# Substitutions in a minibinder against a Legionellaceae GNAT-family acetyltransferase

Target sequence (possibly one domain of the protein): MKLTYESEPRPEDIDFLSQGISEYAYLKKGQQPIEAFAFFMRDTDELIIGGCNGSMYYGCLYIDQLWVDERYRKQGIGKQLIEASECLGKEKKCRFSTINTMDGRL

Starting binder, 63 residues: GPKVTAEQVKRYLESLGVDDPTVTLVRVDEDNPDRAEFLVKAKSEKTGGEIAFYWSVNKAQVQ

Co-folded model of the target and the binder:
């Protein structure tokens, strides 16, 4: 084994540490990985007219901010943002369902 | 009680195009009484029949 100092570590190497921490919390404490997300609706001038952000952990969608510009309300934009978030959350469930199926008794 | 109510949240979601959502108070923020967490459920054909999420709502957002 080798110990090295890096004053300018690669972002992907830092992400590797974060993934290891998340896996440990999941495997040892039953805590799911927390994944942040955001969706934005923009007009033709790239101005944000609506958006939402939040986090997901195994099977649970959590929304923090949900906003639609007042001029664009009642056009279903909020519903579109929520549905996009829900679809993303369902996709993330599939990554952990295989692990639960392998264990058989969760 | 919480400064933001399930009825206020429901009306706001309806203004955003969410049809007939079920909104249930889960908890009130211990440090900010104007903020509360709700469980929201609604029907959605696009997502396989139902959307369900927790939402941390500030009173100002739904007024």
């Amino acid at each position: 084994m080798k110990l090295t100092y890096e004053s300018e570590p690669r972002p992907e190497d830092i992400d590797f540490l974060s993934q290891g921490i998340s896996e440990y919390a999941y495997l040892k404490k039953g805590q799911q990985p927390i994944e942040a997300f955001a969706f934005f609706m923009r007009d033709t001038d790239e101005l944000i007219i609506g958006g939402c952000n939040g986090s997901m952990y195994y099977g649970c969608l959590y929304i923090d901010q949900l906003w639609v510009d007042e001029r664009y309300r009642k056009q279903g934009i909020g519903k579109q943002l929520i549905e996009a978030s829900e679809c993303l959350g369902k996709e993330k469930k599939c990554r952990f369902s295989t692990i639960n199926t392998m264990d058989g008794r969760l | 009680g919480p400064k933001v109510t399930a009825e206020q949240v429901k009306r706001y979601l309806e203004s955003l195009g969410v049809d007939d959502p079920t909104v249930t108070l889960v908890r009130v923020d211990e440090d900010n009484p104007d903020r509360a967490e709700f469980l929201v459920k609604a029907k959605s054909e696009k997502t396989g029949g139902e959307i369900a999420f927790y939402w941390s709502v500030n009173k100002a957002q739904v007024q």

The site on this acetyltransferase comprises strand residues C60 to V68, a loop carrying R73, K74 and G76, and a helix face from I77 to C87. The binder pairs its third strand with the target strand and sets its first helix beside the target loop. Structures and outcomes here are all computed, so every statement about binding is a prediction rather than a measurement.

Each mutant is built on and compared with the working design, the best variant so far. Target residues are marked as such, and all others belong to the binder.

1. Y54I scores about level with the starting design and is not kept. In this third-strand position, either residue makes backbone hydrogen bonds with target L61 and I63 and rests against target Y62. Isoleucine gives up a contact with target C60, apparently at little cost.

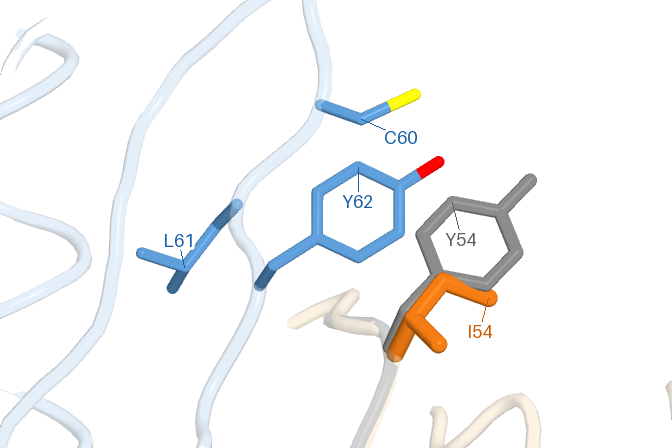
Y54I beside target C60, L61 and Y62, with the old side chain gray, the new one orange and target residues blue. Only one of the repeated predictions is pictured each time, with dashes for its possible hydrogen bonds; the description keeps to bonds found in a majority of the models.

2. L16I scores above the starting design and becomes the working design. This first-helix residue still nestles against target L66, V68, R73 and G78, but its backbone hydrogen bond moves from target K79 to G78. Nearby V18 makes the same change of partner, and I51 gains contact with target E83. Branching closer to the backbone may seat the helix more snugly.

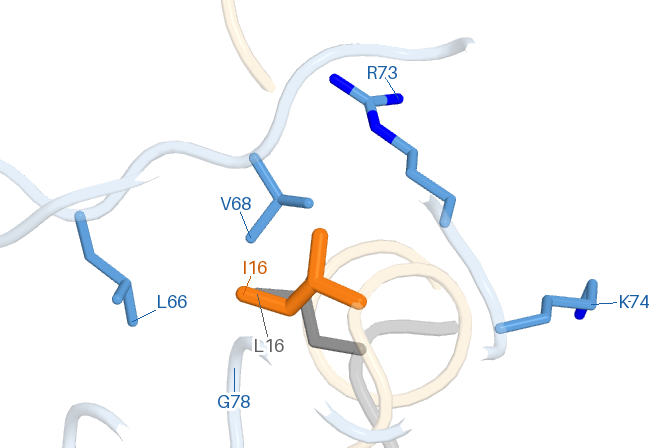
L16I among target L66, V68, R73, K74 and G78.

3. W55K scores far below the working design. The third-strand tryptophan covers target I63 and L66 and hydrogen-bonds to the backbone of target D64. With lysine, the binder cannot be placed reliably, plausibly because a flexible, charged chain suits this hydrophobic patch poorly.

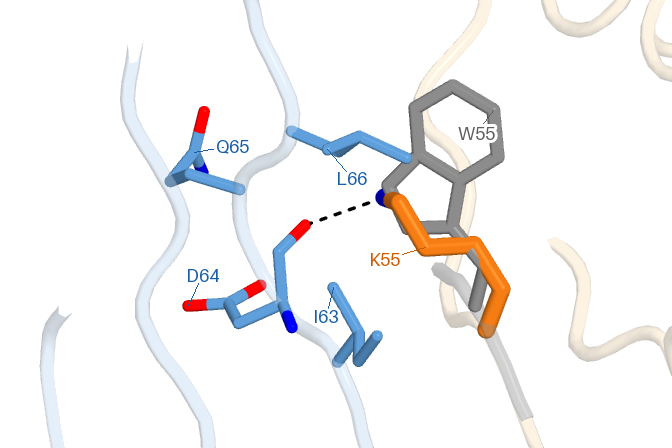
W55K with target I63, D64, Q65 and L66.

4. Q61E also scores far below the working design. The loop glutamine hydrogen-bonds to the backbone of target L66, whereas glutamate only grazes target M102 in a shifted pose that takes I51 off target I82. Glutamate lacks the amide's hydrogen-bond donor, which may explain the loss.

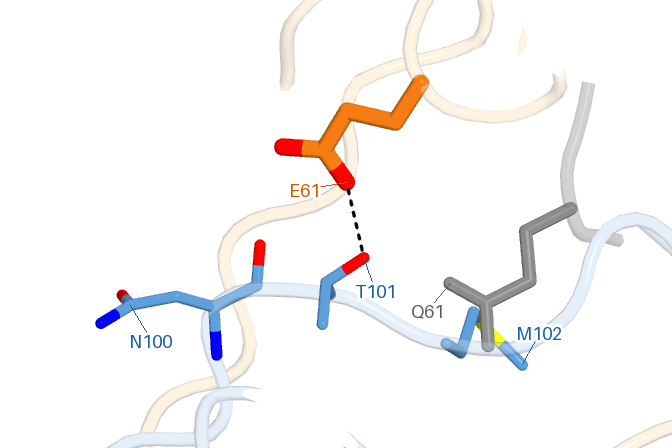
Q61E near target N100, T101 and M102, with the old binder overlaid on the new pose.

5. With W55Y, the mutant scores far below the working design. The binder shifts, and tyrosine lies against target I99, T101 and L106, abandoning the tryptophan's contacts with target I63, D64 and L66. An aromatic ring alone seems insufficient, and the indole's size and NH group probably both matter.

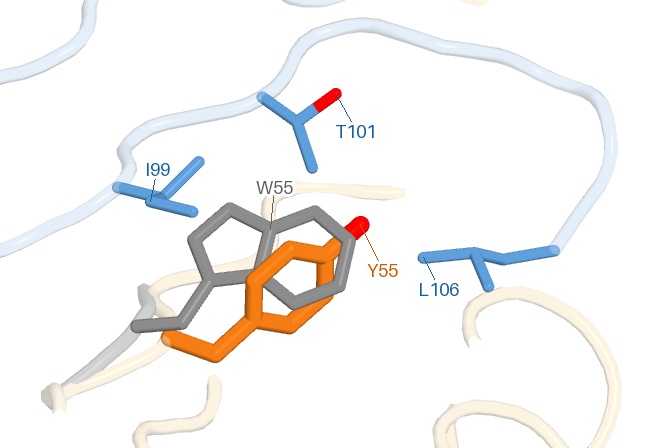
W55Y with target I99, T101 and L106, the old binder superposed on the new pose.

6. G17Q scores below the working design. The loop glycine only brushes target G76 and K79, while glutamine contacts target K74 and G76 and hydrogen-bonds to the latter's backbone. E45 gains a salt bridge to target K79, but hydrogen bonds from S15 to target K74 and from S44 to target E83 disappear. The new contacts apparently do not repay those lost.

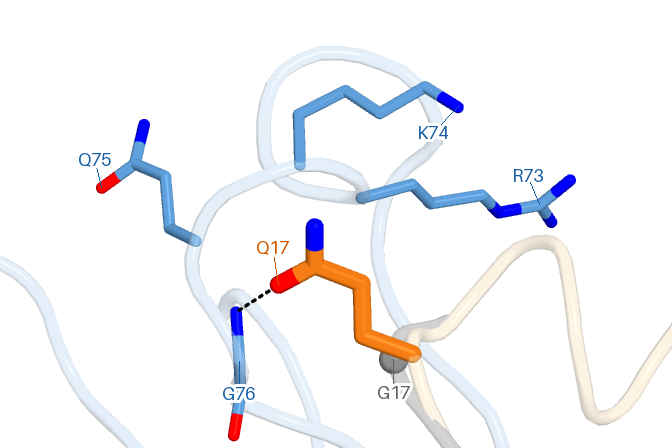
G17Q alongside target R73, K74, Q75 and G76.

7. E14D scores above the working design and is carried forward with L16I. Glutamate at this first-helix position has no persistent target contact, and the shorter aspartate scarcely reaches target K74. The contacts do not explain the gain.

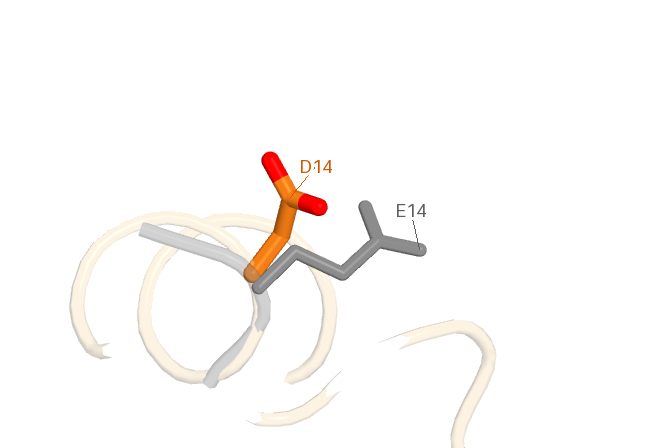
E14D, with no target residue close enough to draw.

8. I16V scores below the working design. Valine keeps target V68 and G78 but no longer reaches target L66 or R73, and V18 loses target I82. Despite an added backbone hydrogen bond to target K79, the smaller side chain seems to underfill the space that leucine and isoleucine occupy.

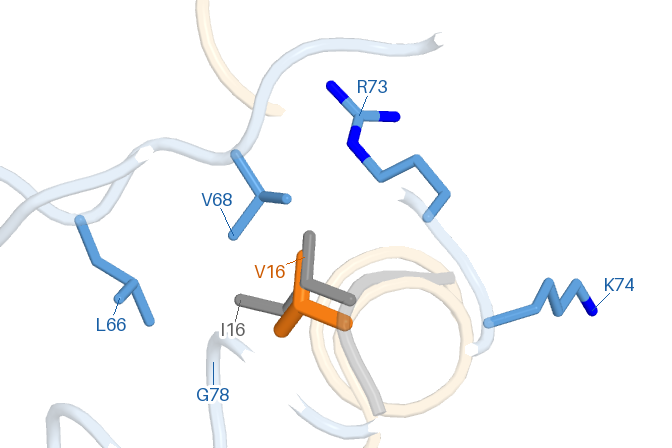
I16V among target L66, V68, R73, K74 and G78.

9. The G17R mutant scores far below the working design. Arginine lies against target K74 and G76 and hydrogen-bonds to the former's backbone, but S44, K46 and T47 all lose their packing against target E83. As with glutamine, a side chain here appears to unsettle another binder loop. Positive charge near target K74 may add to the cost.

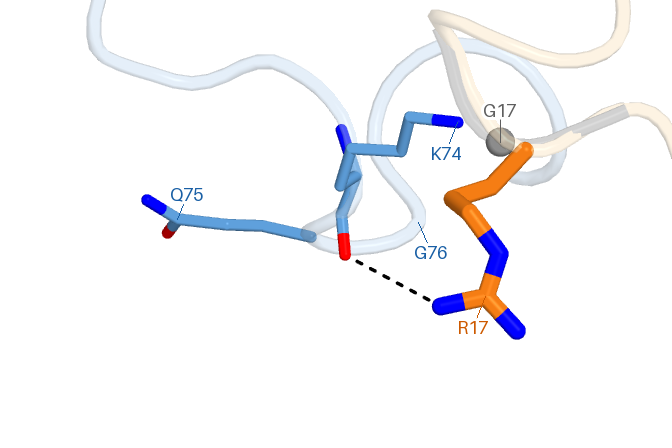
G17R beside target K74, Q75 and G76.

10. F53R scores far below the working design. Phenylalanine projects from the third strand onto target L61, I63 and I82, bridging the target's strand and helix. The arginine variant yields no dependable placement, consistent with the cost of burying a charge among hydrophobic side chains.

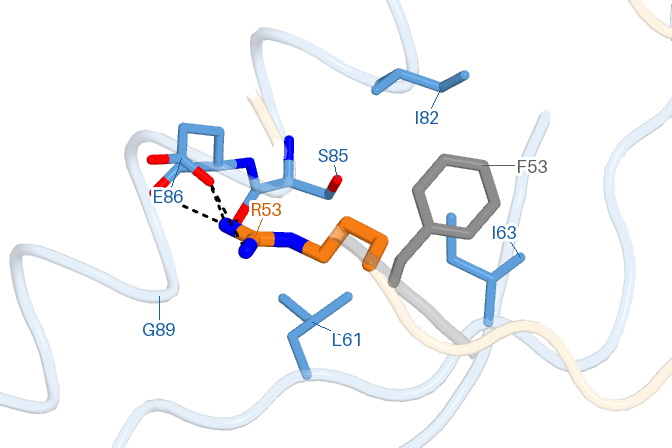
F53R with target L61, I63, I82, S85, E86 and G89.

11. G48Y scores about even with the working design, so glycine stays. Tyrosine turns this loop's glancing contact with target K90 into fuller packing, and the A52 backbone gains a hydrogen bond to target E86. V18 loses target I82, however, so the changes may offset one another.

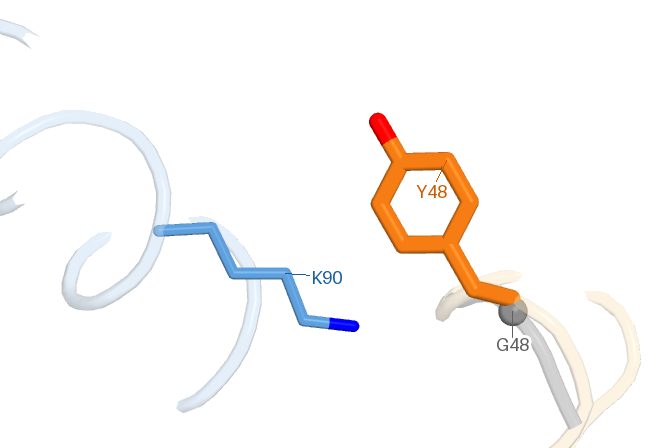
G48Y next to target K90.

12. W55M scores below the working design. The pose shifts, and methionine only skims target I99 and T101 in place of the tryptophan's hold on target I63, D64 and L66. A flexible nonpolar chain may be easier to accommodate than lysine or tyrosine, but it supplies neither the broad ring nor its hydrogen bond.

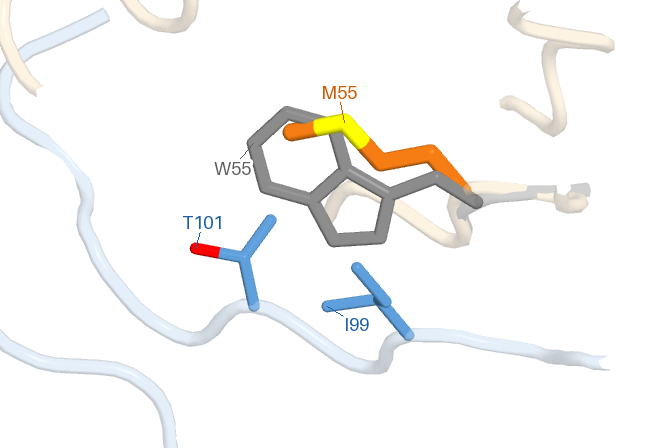
W55M near target I99 and T101, with the old binder overlaid on the new pose.

13. With F53E, the mutant scores far below the working design. Glutamate keeps target I63 but loses target L61 and I82. It hydrogen-bonds to the backbone of target E86 while sitting close to that residue's negative charge, and Y54 loses its backbone pairing with target L61. Together with F53R, this suggests that charge of either sign is unwelcome here.

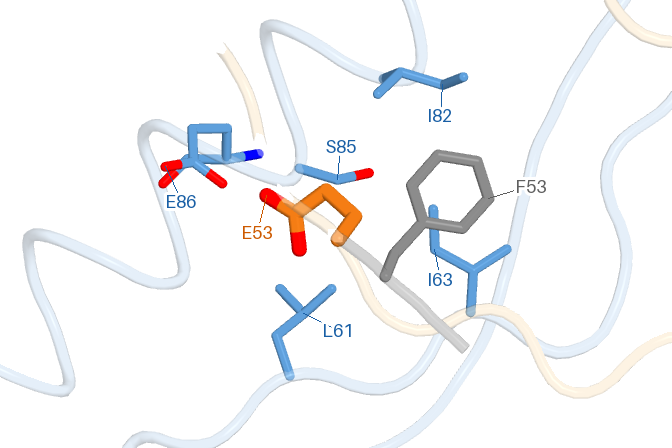
F53E among target L61, I63, I82, S85 and E86.

14. Y54H scores on a par with the working design and is not kept. Histidine preserves the backbone hydrogen bonds to target L61 and I63 and the contact with target Y62. As with isoleucine, side-chain identity seems to matter little while the strands stay paired.

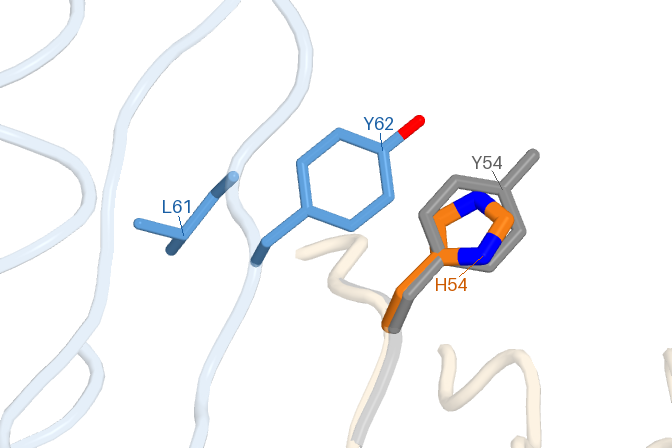
Y54H beside target L61 and Y62.

15. Y54P scores far below the working design. Proline still touches target Y62, but the backbone hydrogen bonds to target L61 and I63 vanish, and S44 and T47 lose target E83. Proline has no backbone NH and fits strands poorly, so broken pairing is the likely cause.

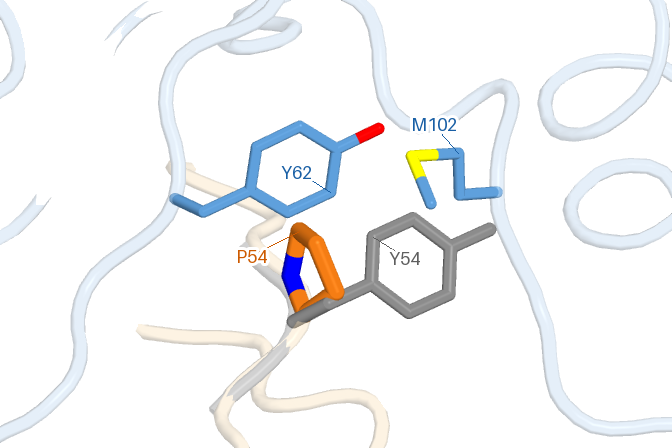
Y54P with target Y62 and M102, the old binder superposed on the new pose.

16. G17E scores below the working design. Glutamate hydrogen-bonds to the backbone of target K74, Q75 and G76, yet S15 loses its backbone bond to target K74 and S44 leaves target E83. Neutral, positive and negative replacements all fall short, suggesting that this loop depends on glycine's small size or backbone freedom.

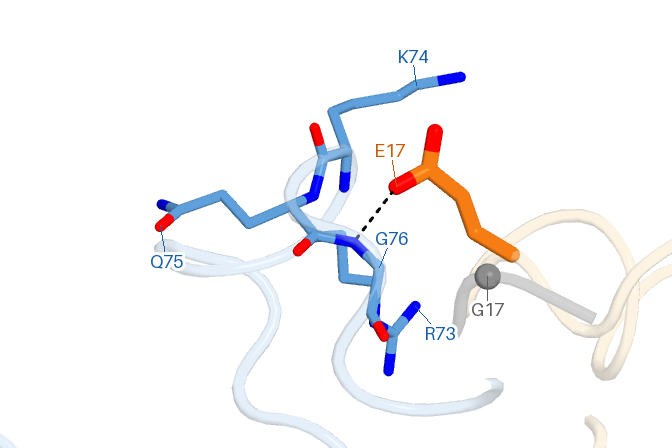
G17E alongside target R73, K74, Q75 and G76, with the old binder overlaid on the new pose.

17. V18I scores above the working design and joins L16I and E14D. In this loop, valine contacts target G78 and I82, while isoleucine contacts target G78 and K79. F53 now reaches target L66 and the A52 backbone bonds to target E86, though Y12 and T47 lose hydrogen bonds to target L66 and K90, respectively. The extra nonpolar bulk may improve the fit against the target helix.

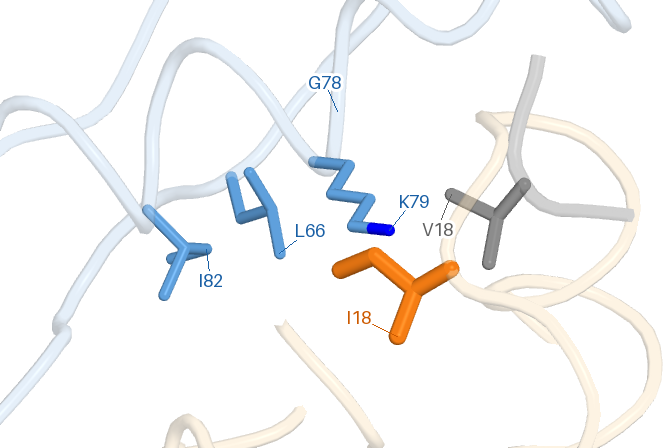
V18I with target L66, G78, K79 and I82.

18. A52R scores about the same as the working design, and alanine is retained. This third-strand position hydrogen-bonds to target E86 through its backbone with either residue. T47 regains its bond to target K90, but the arginine side chain adds no contact of its own.

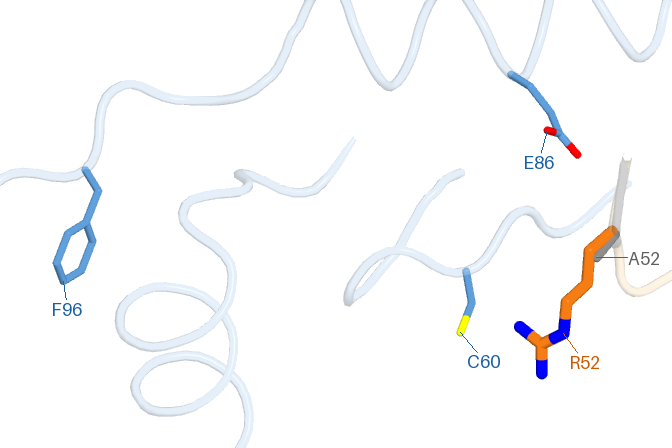
A52R near target C60, E86 and F96.

19. K43E scores roughly level with the working design and is not adopted. The second-strand lysine makes only faint contact with target K79, whereas glutamate bonds to it through the binder backbone. D14 also gains a salt bridge to target K74. These polar contacts may be too exposed to water to add much.

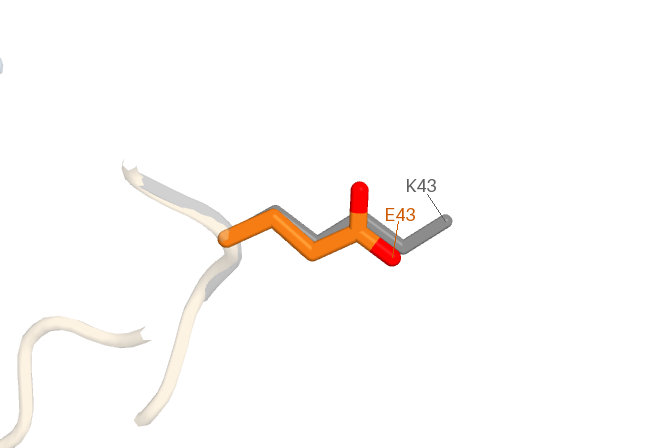
K43E, with no target residue near enough to draw.

The best design overall is E14D/L16I/V18I. It scores far above the start, and its interface is predicted with confidence.

Final sequence: GPKVTAEQVKRYLDSIGIDDPTVTLVRVDEDNPDRAEFLVKAKSEKTGGEIAFYWSVNKAQVQ

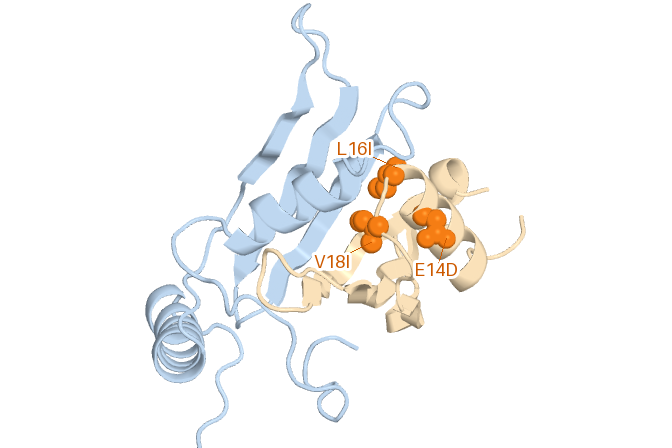
The final complex, with the target pale blue, the binder pale orange and the E14D/L16I/V18I side chains as orange spheres.

The predictions favor a binder that pairs with the target strand and covers the hydrophobic surface beside it. The backbones of Y54 and S56 supply the pairing, and position 54 accepts tyrosine, isoleucine or histidine. Phenylalanine at 53 and tryptophan at 55 together cover target L61, I63, L66 and I82, and glutamine at binder position 61 bonds to the backbone of target L66. Isoleucine is preferred at 16 and 18, against the start of the target helix, with glycine between them. Aspartate is favored at 14, without a clear structural reason.

The predictions disfavor charge at 53, lysine, tyrosine or methionine at 55, proline at 54, glutamate at 61 and the smaller valine at 16. Long polar side chains at 17 are also best avoided, since they add local contacts while the S44 loop loses some of its hold on target E83. The substitutions tried at 43, 48 and 52 make little difference to predicted binding.